Q: The target is an ImmA/IrrE family metallo-endopeptidase from Coprobacillaceae.

Target sequence: MIDHIVKARSMMDIREIVNTIKKHCGFYDRLQFPIMFFWEQIIPTIFHDYRFLYVEDDELNGVEAYTDHNLKIVKVKTSVYLKALEGSSKDLFTIAHEIGHLFLHDGEALVFARTNERFPAYKSAEWQANYFAAEMLMGSHLVIDMSIDEIVNACNVSKKAAKIQLEHAISEREKGRL

Starting minibinder: MERISLEGAENFFNLIVLYYKDLDEEEREKGREEAERIIEKLREKADGDDDEVTIEDFREGLEELVEELREL

Predicted structure:
């Protein structure tokens, strides 16, 4: 995955964006967010200047989805979309990740990161989109008092994603930001 | 998702008006007024204790909202 250097955003910054979306949708206090409904019905309406294309797997070698903010094109593997509809946690996370790019990086000047270049996570487009996806699927304020297995079952996410998000939520609470 | 509450539908319409690009504040206010009008039309189709409509009815309302926003 090619990464980009973007405007710095902390976990708190991204969480406030996700919370704003969820509060407007009435899902702030819900463990499950209707990601596929949001993706199918709401996202194309908000981002109406974008073209959303489902493509064969070999058209996106090495990536599951791709967003070009200059051309205003989003491409998603048909297999990712169909598996997400069937409830695949991996593919639901992929969809949520692309939603993150749309909300966070649309209209932003992006700087391509060089291969092996190190830079802070809070300037990484991919890190930001991953945290956005995690927060959309696993609201920090809801999951902080849950076990990993409870999060996996309630939010339909992988154990790895649940563990990472729970660790983030605990850290944010310890720092007084949650 | 086969059905959505009117409250949920209104919430999503308001989110769309909030984020719909290239509108000034006067145009967003008109968008909010159109969203309210369309929700009132959907209310006549709502059924059950939770005031729910089908996703098909929601889509029809959404298409109408988008048409009105494009005309702003």
């Amino acid at each position: 995955m090619i990464d980009h250097i973007v405007k710095a955003r902390s976990m708190m910054d991204i969480r406030e964006i996700v919370n704003t979306i969820k509060k407007h949708c009435g899902f702030y206090d819900r463990l499950q967010f209707p990601i596929m409904f949001f993706w199918e019905q709401i996202i194309p309406t908000i981002f109406h200047d974008y073209r959303f294309l489902y493509v064969e797997d070999d058209e996106l070698n090495g990536v599951e989805a791709y967003t070009d903010h200059n051309l205003k094109i989003v491409k998603v593997k048909t297999s990712v979309y169909l598996k997400a509809l069937e409830g695949s946690s991996k593919d639901l996370f992929t969809i949520a990740h692309e939603i993150g790019h749309l909300f966070l990086h649309d209209g932003e000047a992006l700087v391509f990161a060089r291969t092996n270049e190190r830079f802070p996570a809070y300037k990484s487009a991919e890190w930001q989109a991953n945290y956005f996806a995690a927060e959309m699927l696993m609201g920090s304020h809801l999951v902080i008092d849950m076990s990993i297995d409870e999060i996996v079952n309630a939010c339909n996410v992988s154990k790895k994603a649940a563990k990472i998000q729970l660790e983030h939520a605990i850290s944010e609470r310890e720092k007084g930001r949650l | 998702m086969e059905r959505i509450s009117l409250e949920g539908a209104e919430n999503f319409f308001n989110l769309i008006v909030l984020y719909y690009k290239d509108l000034d504040e006067e145009e967003r206010e008109k968008g909010r007024e159109e969203a309210e009008r369309i929700i009132e039309k959907l209310r006549e189709k709502a059924d059950g204790d939770d005031d729910e409509v089908t996703i098909e009815d929601f889509r029809e309302g959404l298409e109408e909202l988008v048409e009105e926003l494009r005309e702003l």

A: All structures and binding effects here are computed predictions, not measurements.

Q: Could p.Tyr20Phe with p.Leu62Tyr cost the binder some of its grip?

A: Yes, the predicted grip loosens sharply. The binder's loop residue Tyr20 rests against target His48, and Leu62, in helix 3, against target Thr45. With one hydroxyl removed and a bulky ring added, the variant cannot be placed reliably, and either substitution could be responsible.

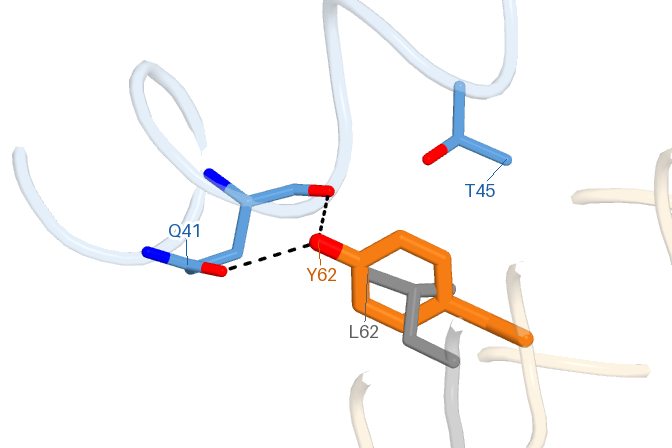
The p.Leu62Tyr site with target Gln41 and Thr45, showing the old side chain in gray, the new in orange and target residues in blue. Each close-up shows one of several predicted models, with close polar atoms joined by dashes; some don't hold up in repeat predictions, and the text doesn't count them.

Q: Does p.Gly8Glu raise, lower or preserve binding?

A: It raises predicted binding greatly. Gly8, in the binder's helix 1, has no lasting target contact, whereas glutamate forms a salt bridge with target Arg30. That charge pairing probably helps, and glutamate also suits a helix better than glycine. This variant becomes the running best.

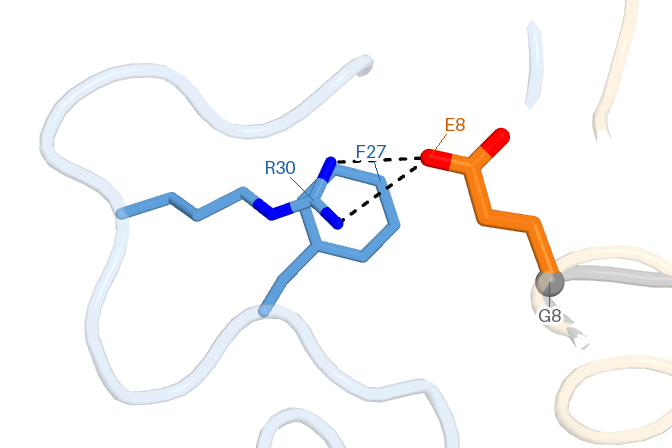
The p.Gly8Glu site with target Phe27 and Arg30.

Q: Is binding gained or reduced with p.Phe12Tyr?

A: Greatly reduced, in the prediction. The binder's Phe12, in helix 1, nestles among target Cys25, Phe27, Phe37, Phe38 and Ile42. Tyrosine loses Phe27, and the binder's Glu8 salt bridge disappears, despite new contacts nearby. A hydroxyl seems poorly suited to this greasy pocket.

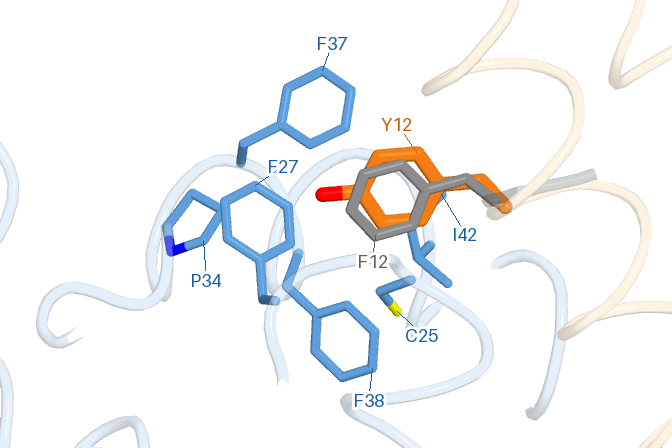
The p.Phe12Tyr site with target Cys25, Phe27, Phe37, Phe38 and Ile42.

Q: Could p.Phe58Leu weaken the hold?

A: Yes, the modelled hold is far weaker. From helix 3, the binder's Phe58 touches target Phe37 and Ile42. Leucine keeps only Phe37, suggesting that it is too short to span both.

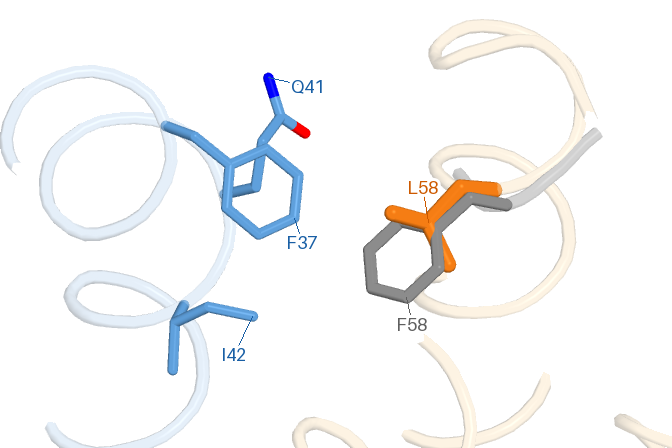
The p.Phe58Leu site with target Phe37, Gln41 and Ile42.

Q: Is binding raised, lowered or preserved by p.Tyr19His?

A: Lowered substantially, by prediction. The binder's Tyr19, in helix 1, lies against target Ile21, Ile46 and Phe103. Histidine keeps the last two, but its smaller, more polar ring may be a poor match for these hydrophobic neighbors.

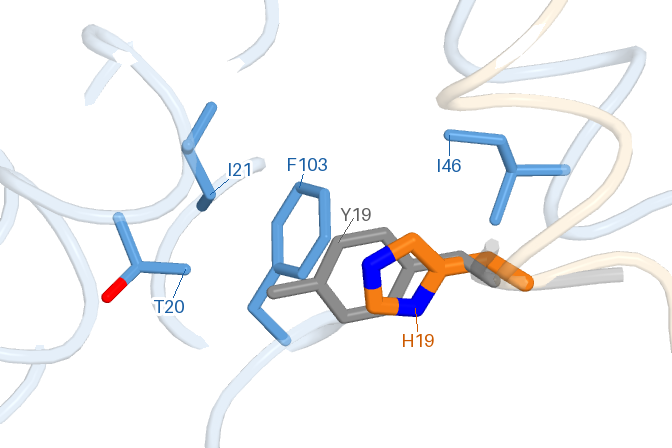
The p.Tyr19His site with target Ile21, Ile46 and Phe103.

Q: Does p.Leu15Asp with p.Ile55Val gain or lose binding?

A: It loses a great deal of predicted binding. The binder's Leu15, in helix 1, meets target Ile21, His24 and Phe38, while Ile55, in helix 3, meets target Phe37. No dependable arrangement emerges for the variant. Burying aspartate's charge is the likelier problem, though the shorter valine may contribute.

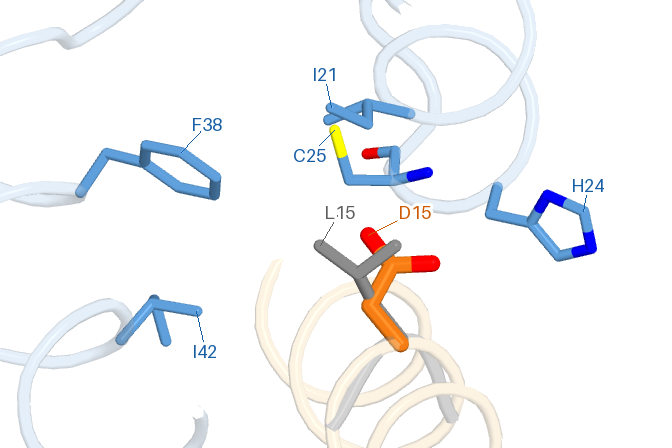
The p.Leu15Asp variant laid onto the earlier design's pose, with target Ile21, His24 and Phe38.

Q: Could p.Tyr19Met loosen the grip?

A: No, the predicted grip stays about as before. Like histidine, methionine keeps target Ile46 and Phe103 and loses Ile21, so that lost contact alone cannot explain histidine's result. Methionine's nonpolar character may make the difference. The running best keeps tyrosine.

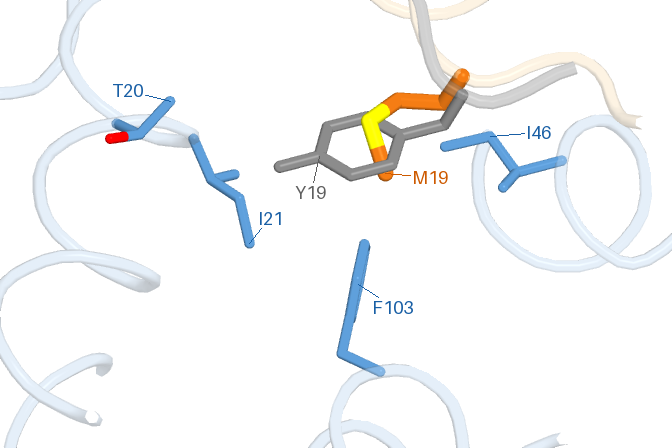
The p.Tyr19Met site with target Ile21, Ile46 and Phe103.

Q: Does p.Phe12Leu raise, lower or preserve binding?

A: It lowers expected binding sharply. The binder's ring in the pocket around target Phe37 and Phe38 gives way to a smaller side chain, and the complex becomes uncertain. Being hydrophobic is apparently not enough here without phenylalanine's size and shape.

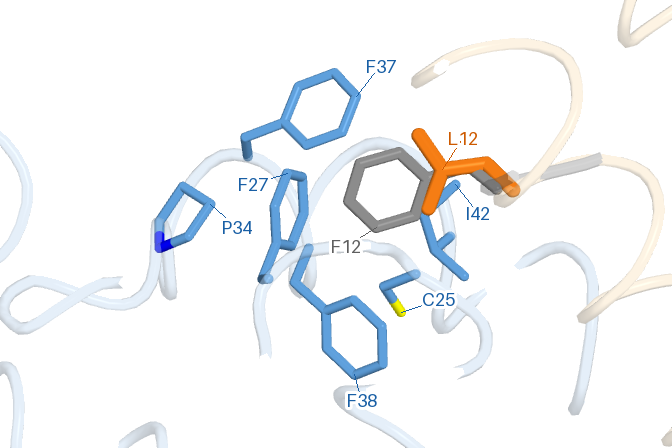
The p.Phe12Leu site with target Cys25, Phe27, Phe37, Phe38 and Ile42.

Q: Is binding gained or reduced with p.Phe58Met?

A: Much reduced, the model predicts. Methionine, like leucine, keeps target Phe37 but misses Ile42, and a new contact between binder Val66 and target Thr45 does not compensate. Both results suggest that this position needs a broad ring.

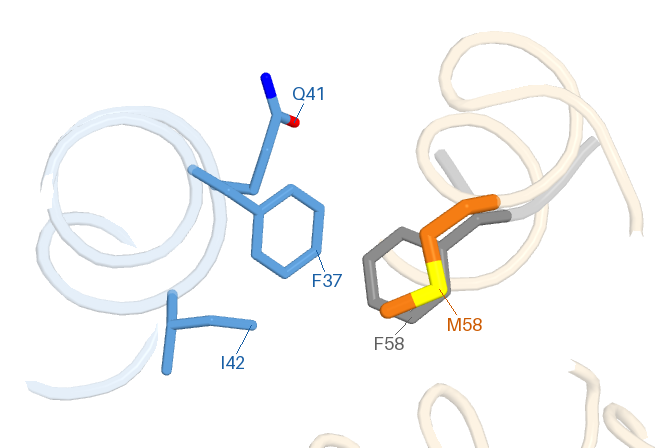
The p.Phe58Met site with target Phe37, Gln41 and Ile42.

Q: Could p.Lys21Val with p.Arg59Glu cost some grip?

A: Yes, the computed grip loosens greatly. The binder's loop residue Lys21 forms salt bridges with target Asp49 and Asp106, though it lies near the like-charged Lys72. Valine merely touches target His48. In helix 3, Glu59 retains arginine's hydrogen bond to target Gln41, but binder Phe58 loses target Ile42. The lost salt bridges are a plausible cause, although the substitutions cannot be separated.

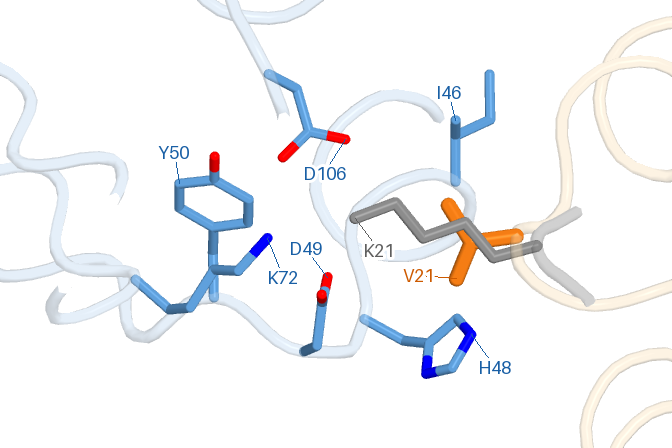
The p.Lys21Val site with target His48, Asp49, Lys72 and Asp106.

Q: Do p.Glu8Gln and p.Tyr19Phe together raise, lower or preserve binding?

A: They lower it markedly in the model. In the binder, neutral Gln8 gives up the salt bridge to target Arg30, while Phe19 keeps tyrosine's contacts with target Ile21, Ile46 and Phe103. That points toward the missing charge, without excluding a role for the hydroxyl.

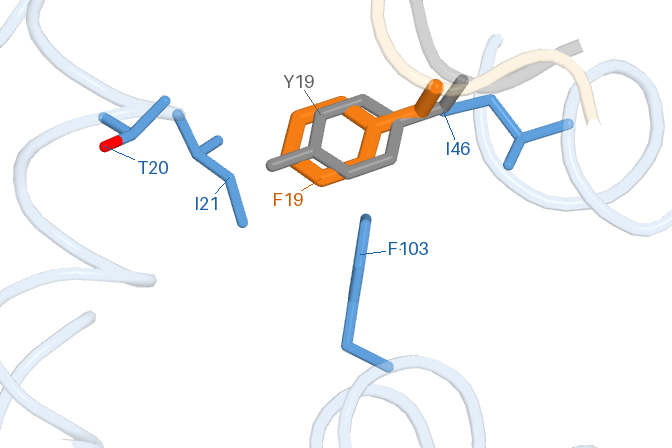
The p.Tyr19Phe site with target Ile21, Ile46 and Phe103.

Q: Is binding gained or reduced with p.Leu18Asp?

A: Neither; predicted binding is essentially unchanged. The binder's Leu18, in helix 1, touches only target His24. Aspartate keeps that contact and adds a hydrogen bond to it, while binder Tyr19 loses target Ile21. This position probably lies at the rim, where charge is tolerated. The running best retains leucine.

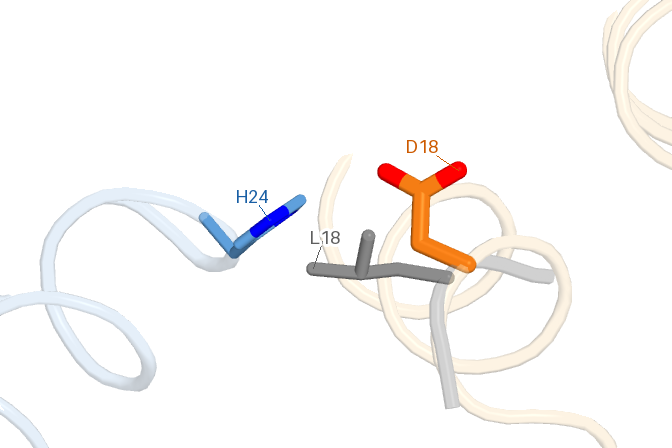
The p.Leu18Asp site with target His24.

Q: Could p.Tyr20Arg with p.Val66Leu weaken the hold?

A: No, the predicted hold tightens greatly. Where the binder's Tyr20 only leans on target His48, arginine lies along Ile46 and His48 and hydrogen-bonds to both His48 and the Thr45 backbone. In binder helix 3, Val66 just grazes target Thr45, while the longer leucine settles against it.

Nearby, binder Ile16 reaches target Ile46, and binder Asp22 hydrogen-bonds to target His48. Binder Lys21 leaves target Asp49 and Lys72 but adds a hydrogen bond to the Asp106 backbone. Longer reach may help at both substituted sites, though neither can be credited alone. Both substitutions join Glu8 in the running best.

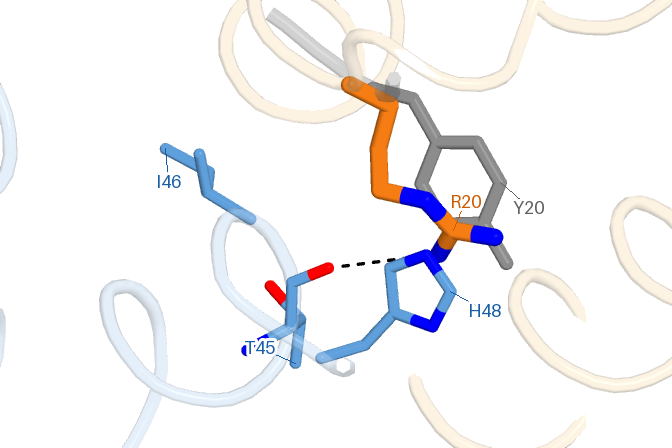
The p.Tyr20Arg site with target Thr45, Ile46 and His48.

Q: Does p.Leu15Phe raise, lower or preserve binding?

A: It roughly preserves predicted binding. The ring keeps leucine's partners and adds target Cys25, Ile42, Ile46 and Phe103. Binder Glu8 and Tyr19 also gain contacts, while binder Lys21 loses its hydrogen bond to the target backbone. A longer list of contacts need not mean a better design, and leucine stays.

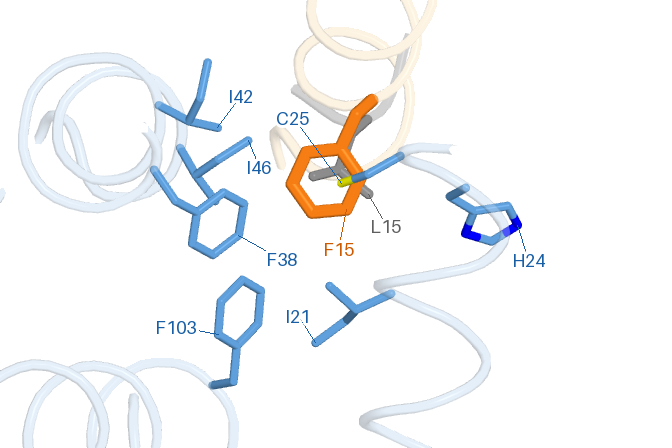
The p.Leu15Phe site with target Ile21, His24, Cys25, Phe38, Ile42, Ile46 and Phe103.

Q: Is binding gained or reduced with p.Tyr19Met on this running best?

A: Reduced, according to the prediction. Methionine keeps target Ile21, Ile46 and Phe103, but binder Leu15 loses target His24, and binder Asp22 loses target His48. Tyrosine may support the contacts around the altered loop, so a substitution that is neutral in one design can be costly in another.

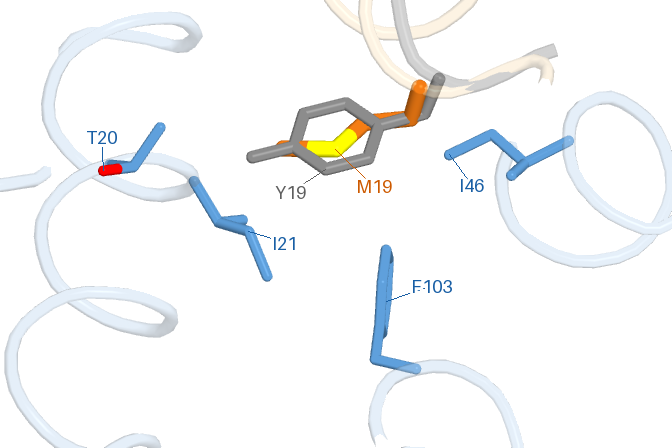
The p.Tyr19Met site with target Ile21, Ile46 and Phe103.

Q: Could p.Phe12Arg with p.Phe58Pro loosen the grip?

A: Yes, the expected grip loosens drastically. Both binder rings that meet target Phe37 and Ile42 are gone, and the model finds no convincing way to seat the variant. Arginine brings charge to a hydrophobic pocket, and proline may disrupt helix 3. Either could be enough.

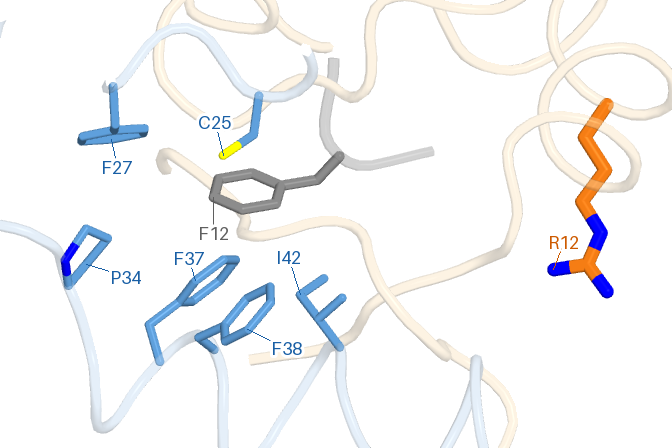
The p.Phe12Arg variant laid onto the earlier design's pose, with target Cys25, Phe27, Phe37, Phe38 and Ile42.

Q: Does p.Asp47Val raise, lower or preserve binding?

A: It leaves predicted binding about the same. Neither side chain at this binder loop position makes a lasting target contact, which probably explains the indifference. The substitution is not kept.

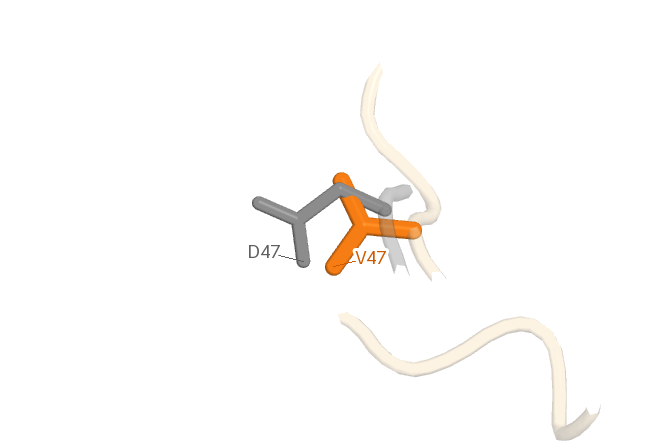
The p.Asp47Val site, with no target residue close enough to be drawn.

Q: Which design is best overall?

A: The one carrying p.Gly8Glu, p.Tyr20Arg and p.Val66Leu. It is predicted to bind far better than the starting design, with a confidently modelled interface.

Final sequence: MERISLEEAENFFNLIVLYRKDLDEEEREKGREEAERIIEKLREKADGDDDEVTIEDFREGLEELLEELREL

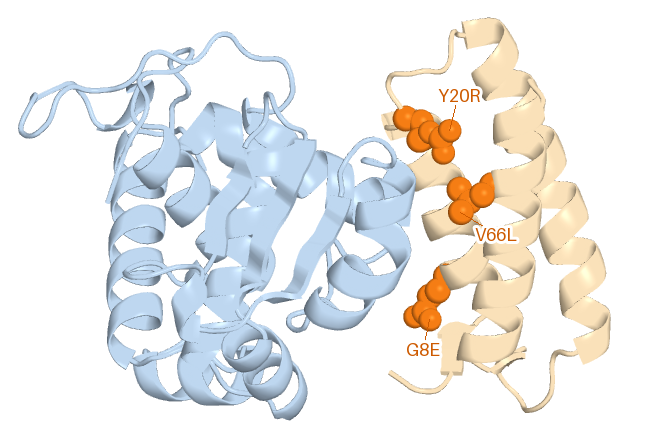
The final complex, with the target pale blue, the binder pale orange and side chains that differ from the start as orange spheres.

Q: What does this target want from a binder?

A: The predictions favor a closely fitted hydrophobic core. Phenylalanines at binder positions 12 and 58 cover the patch around target Phe37 and Ile42. Binder position 15 accepts leucine or phenylalanine, and tyrosine is the most dependable choice at 19, against target Ile21, Ile46 and Phe103.

Around that core, they favor binder Glu8 opposite target Arg30 and binder Lys21 opposite target Asp106. They also favor the pairing of binder Arg20, hydrogen-bonded to target His48 and the Thr45 backbone, with binder Leu66 against Thr45. Binder positions 18 and 47 appear more forgiving.

The predictions argue against shrinking either core phenylalanine, adding a hydroxyl at 12 or placing histidine at 19. On the less certain evidence of paired substitutions, they also discourage burying charge in the core, putting proline in helix 3 and giving up the flanking salt bridges.